Target, a bacterial four helix bundle protein: MEVFKIFEGVSDWCWEAVSKWPRFAQDTLGRHLVTSADSVNANLVEGDGRYSDPDATKFFVIARGSAREARLWIRRAVKRNLVRGDEGERQIEAIHCGARFLNNLISYRRKSKNRNMVKESSATYSTQQHAEADPFAEVMD

Starting nanobody (VHH), numbered sequentially along the chain: QVQLVESGGGLVQPGRSLRLSCAASGYPFVLLRFAWYRQAPGKQRELVASITILGGTKYADSVKGRFTISRDNGKNTVYLQMNSLKPEDTAVYYCNVDGGGYWGQGTQVTVSS

In silico complex, binder last:
């Protein structure tokens, strides 16, 4: 599953990076970063296990919030010289890919009340050929 | 719109196996939940198995331990592996996107000596 593997990779990178930081950074910033990164997939699993689309969507929204939080902590780690800028940017790009998937999943689940009718696919898909600048910028949760 | 095409049905003897396939197109496959239903002559259509986006599965009691649903996101295909087939499994099998009105045309499975 692509989205799960993306965030698993981010989580594993965070664990590896934080394990090498000075103790003070591990106990403060590192704790927050690892926790928020791991929470993305934890909430993905929770939402995937829910039968109703409103219940599932609640967890997917939480997962997206955790992804946004992990991005914050990576940026702070870069600013504090705990992470190289190029490495941090690669992880932020992975987070953005996963967040775009979460946005599509949330949007799909919120439209579910009409899926029992004959469905016409006349609407424009987000058949994106452009990199989204910031997948969190237009979140209105 | 989602298009679903089932295949792999046929006539088999009791105790044998079949693998059904459902090819999906027209919507991002990775966002969809899938199910297999079956309908025997004179009976209502019943859920056989379902699979979630992350691969969580659910089975009807009558097929637990004998049938396995799976998905291959790389091939946009859902499978139903049917082992230890019984005459009671004779039905038209339908692929469905869970929570929607999209169905395949079905594939006939007949289990008979």

All structures and effects described here came from computation, not from experiment.

The I53->V / G100->E mutant was predicted to bind the target more avidly than the starting design. In CDR2, V53 kept the backbone hydrogen bond to target D48 and added packing against target F101. In CDR3, E100 hydrogen-bonded to target Y108, where glycine had made no lasting contact. The pose also shifted, and neither edit could be credited alone. This mutant became the template, the best design so far and the basis for further edits.

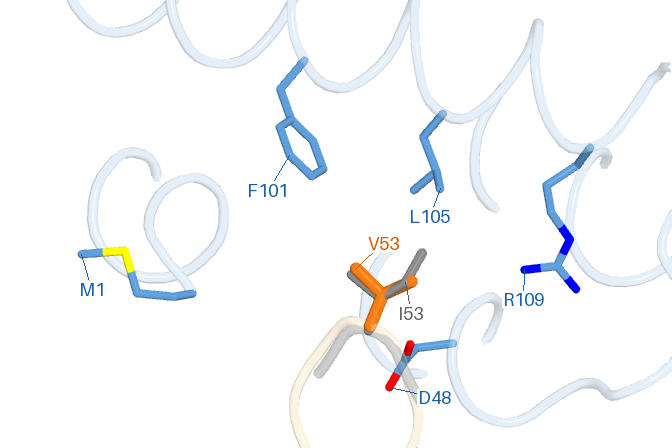
I53->V near target D48, F101 and L105, with the old side chain gray, the new one orange and target residues blue. Dashes in these pictures mark polar contacts in a single prediction; the description keeps to bonds found in a majority of the models.

For L32->H, the model expected binding to fall sharply. This CDR1 residue still lay against target Y108 and even gained a hydrogen bond to it, while binder Y27 lost its packing there. A polar ring may have been a poor substitute for a nonpolar side chain against the tyrosine. The template kept L32.

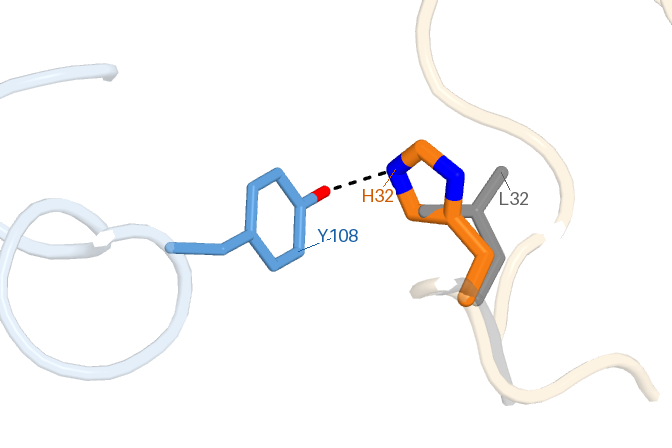
L32->H beside target Y108.

The G99->F mutant was modelled as binding more tightly than the template. Glycine in CDR3 had only grazed target Y51, whereas phenylalanine packed against it, plausibly giving that ring an aromatic partner. Nearby, binder D98 took over the hydrogen bond to target Y108 from binder E100, which now sat near the like-charged target D53. F99 was carried forward.

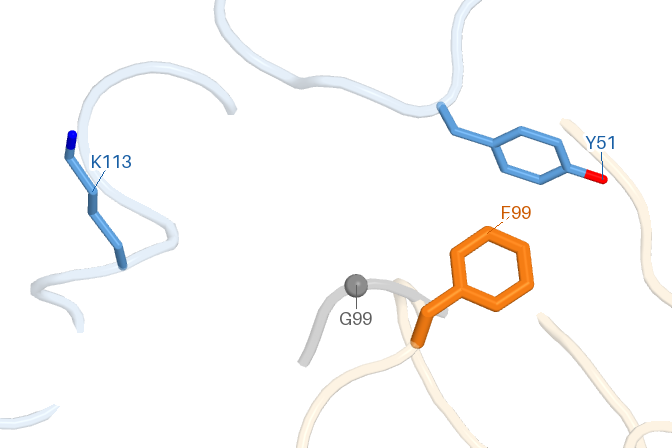
G99->F with target Y51 and K113.

With T52->R / D98->E, the binder was predicted to engage the target far less readily. T52 in CDR2 had hydrogen-bonded to and packed against target D48, and D98 in CDR3 had done the same with target Y108. Longer side chains may not have fitted these sites, but the mutant could not be placed reliably, and the two effects could not be separated. Both edits were dropped.

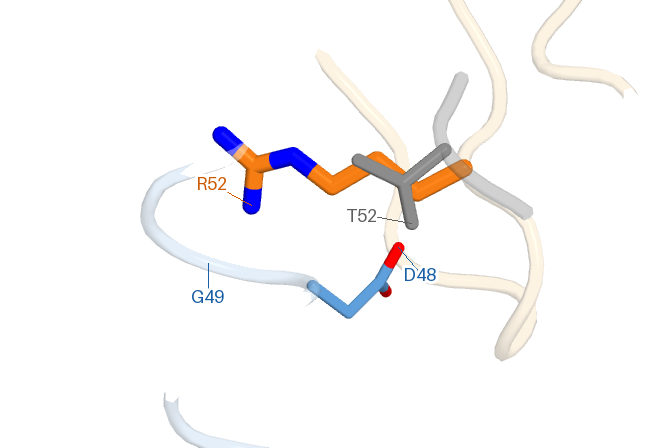
T52->R with target D48 and G49.

R33->N, when placed in the template, shifted predicted binding unfavorably. The CDR1 arginine had formed a salt bridge with target D53, hydrogen-bonded to the backbone of target Y51 and lain against target R109 despite their like charges. The short, neutral asparagine only packed against Y51. New contacts from binder S50, T52 and F99 apparently did not repay the loss, and R33 stayed.

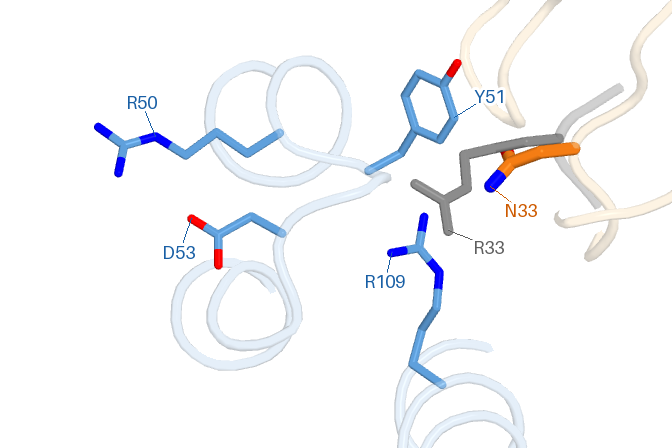
R33->N among target R50, Y51, D53 and R109.

Set against the template, the S50->L / L54->G mutant was computed to bind far more weakly. Both sites lay in CDR2. S50 had made no stable contact, but L54 had rested against target L44, V45 and D48, with a backbone hydrogen bond to D48. No dependable pose emerged for the mutant. Losing the leucine's hydrophobic surface was a plausible cause, though the added bulk at binder position 50 could also have mattered. Neither edit was kept.

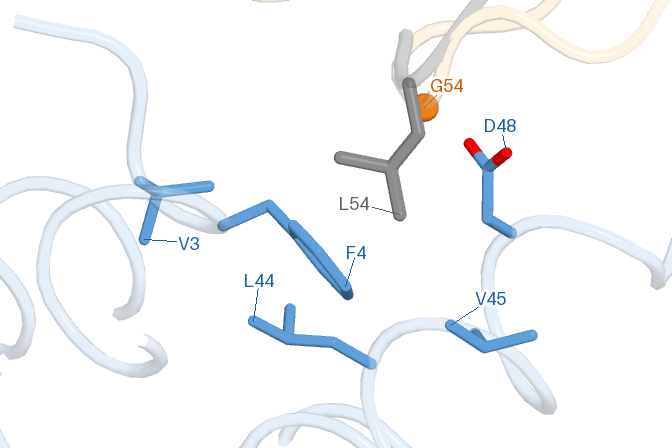
L54->G, laid onto the template's pose, near target F4, L44, V45 and D48.

The L54->V mutant was expected to bind much less avidly than the template. Valine still touched target L44 and D48 but lost target V45 and the backbone hydrogen bond to D48. Hydrophobicity alone seemed insufficient: the site probably needed leucine's reach, and branching close to the main chain may have disturbed the loop. L54 was retained.

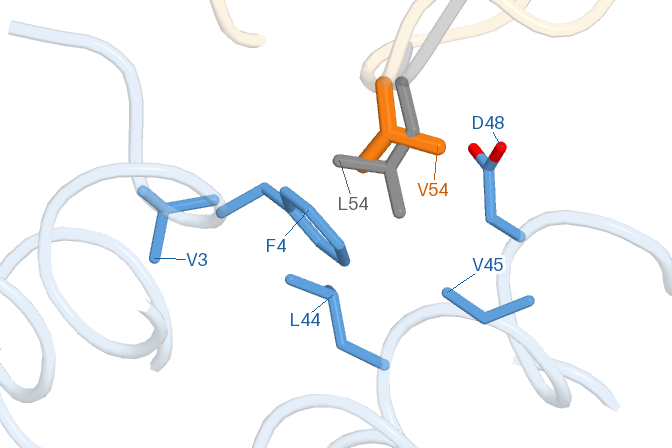
L54->V near target F4, L44, V45 and D48.

For L32->F / Y102->M, the model expected binding to hold. Phenylalanine packed against target Y108 as leucine had, while M102 in CDR3 gave up a hydrogen bond to target N116. Binder Y27 again lost its packing against Y108, suggesting that this loss alone had not caused the histidine mutant's fall. The edits could have offset each other, and the template was left unchanged.

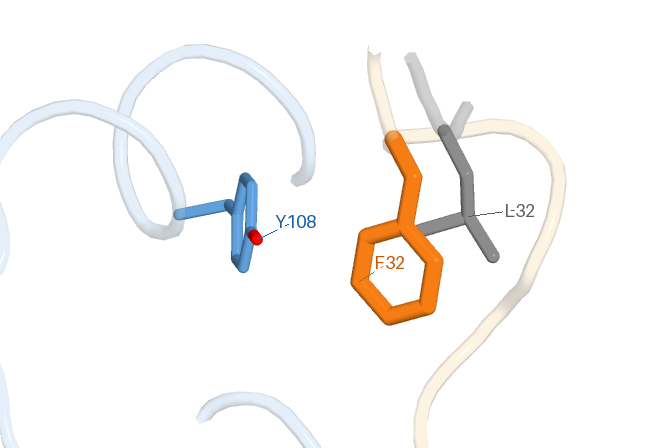
L32->F beside target Y108.

The V53->I mutant, a reversion, was modelled as binding less tightly than the template. Isoleucine kept the backbone hydrogen bond to target D48 but lost the contact with target F101. Gains elsewhere, including a salt bridge from binder D98 to target R109, did not compensate. This isolated a preference for valine, whose smaller size perhaps let the loop seat better, and V53 stayed.

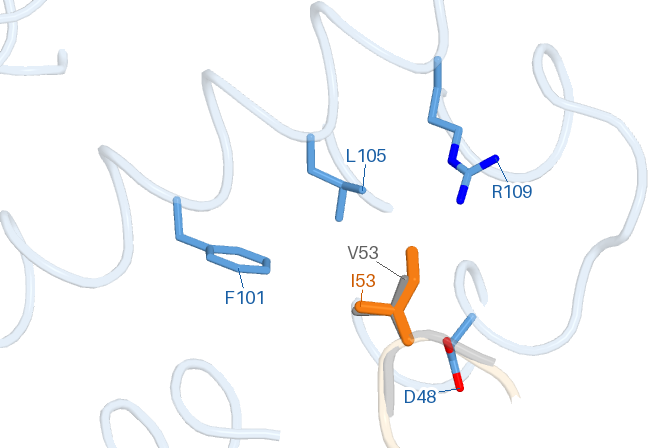
V53->I with target D48, F101, L105 and R109.

Carrying L32->A, the binder was predicted to engage the target more readily. Alanine still reached target Y108, and binder P28 now packed against that ring too. Binder E100 also no longer sat near target D53, although two weaker mutants had shared that change. A small nonpolar side chain probably let CDR1 settle more closely around Y108. A32 entered the template.

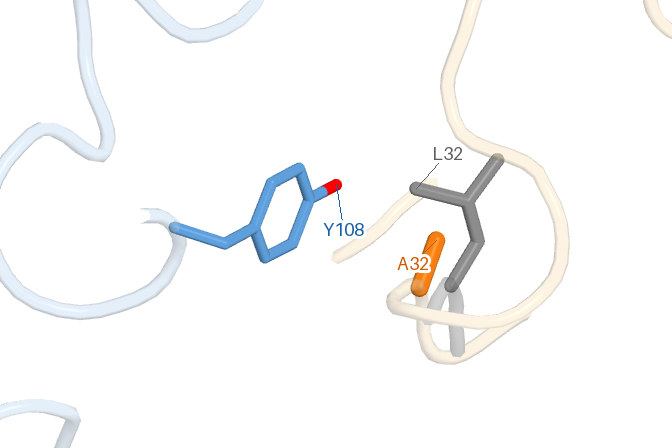
L32->A beside target Y108.

L31->I / R33->Y, when placed in the template, shifted computed binding very unfavorably. In CDR1, L31 had nestled among target F101, N104, L105 and Y108, and R33 had supplied the salt bridge to target D53. Tyrosine lacked that charge, and isoleucine may have fitted the helix surface poorly, but with no trustworthy pose for the mutant neither idea could be checked. Both edits were discarded.

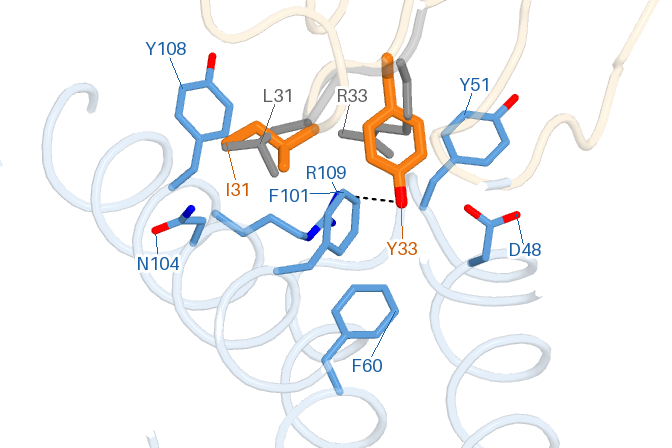
L31->I / R33->Y with target Y51, F101, N104, Y108 and R109.

Compared side by side, the G56->V mutant and the template were predicted to bind about the same. Glycine and valine alike only brushed target D48, so this CDR2 position appeared to lie at the rim of the interface. The template kept G56.

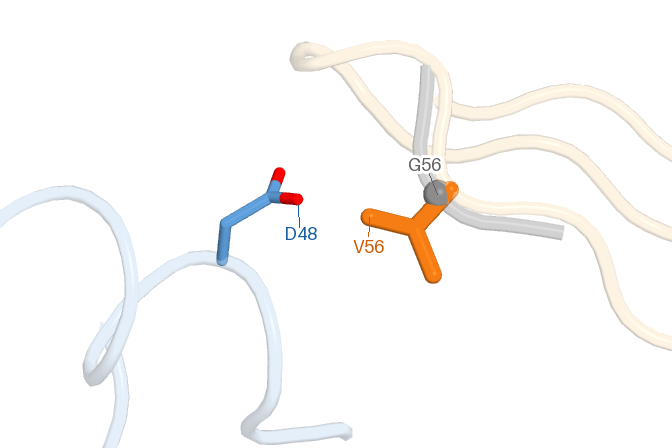
G56->V near target D48.

The V30->G mutant was expected to bind much as the template did. The CDR1 valine had only skimmed target M1 and F101, and glycine instead made a backbone hydrogen bond to target E120. This looked like an even trade of minor contacts, and it was not adopted.

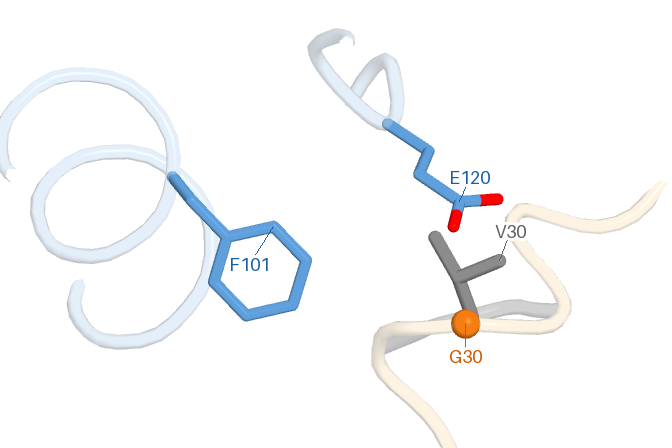
V30->G with target F101 and E120.

For Y27->F, the model expected binding to rise. The CDR1 tyrosine had hydrogen-bonded to and packed against target Y108, whereas phenylalanine, lacking the hydroxyl, made only glancing contact with target Y108, R115 and N116. These contacts did not explain the gain. F27 joined the template.

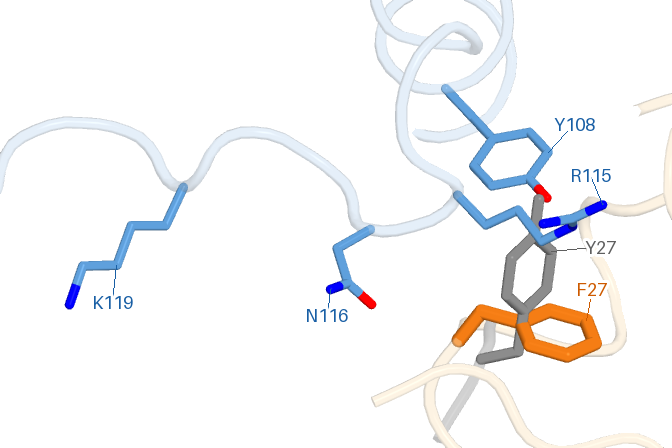
Y27->F near target Y108, R115, N116 and K119.

The Y102->S mutant was modelled as binding about as tightly as the template. By this stage Y102 in CDR3 had no persistent contact with the target, and serine made none either, so the ring seemed dispensable. The edit was not kept.

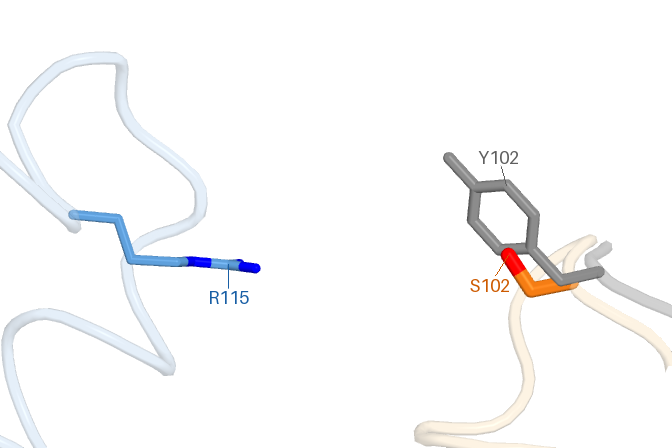
Y102->S near target R115.

The best design overall carried Y27->F / L32->A / I53->V / G99->F / G100->E. It was predicted to bind far better than the starting nanobody, with a confidently modelled interface.

Final sequence: QVQLVESGGGLVQPGRSLRLSCAASGFPFVLARFAWYRQAPGKQRELVASITVLGGTKYADSVKGRFTISRDNGKNTVYLQMNSLKPEDTAVYYCNVDFEGYWGQGTQVTVSS

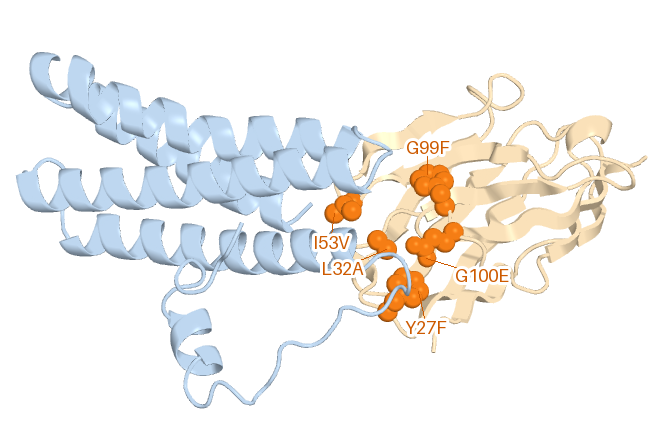
The final complex, with the target pale blue, the binder pale orange and side chains that differ from the start as orange spheres.

The predictions favored a binder that set two leucines against the target's helices: L31 on target F101, N104, L105 and Y108, and L54 on target F4, L44 and V45. Binder T52 and the backbone of V53 and L54 held target D48 through hydrogen bonds, with valine preferred over isoleucine at 53. A long, positive side chain at binder 33 paired with target D53, and an aromatic one at binder 99 covered target Y51. Target Y108 was best served by a small nonpolar residue at binder 32, alongside P28 and the hydrogen-bonding D98. Phenylalanine was favored over tyrosine at binder 27. Binder E100 ended in a salt bridge with target R115, though its contribution was never isolated.

The predictions argued against shortening binder L54, replacing R33 with a neutral residue, or putting histidine at 32. Lengthening binder T52 and D98 was disfavored as a pair, while the edits at binder 30, 56 and 102 made little difference. An added hydrogen bond or salt bridge was not in itself a reliable sign of better predicted binding.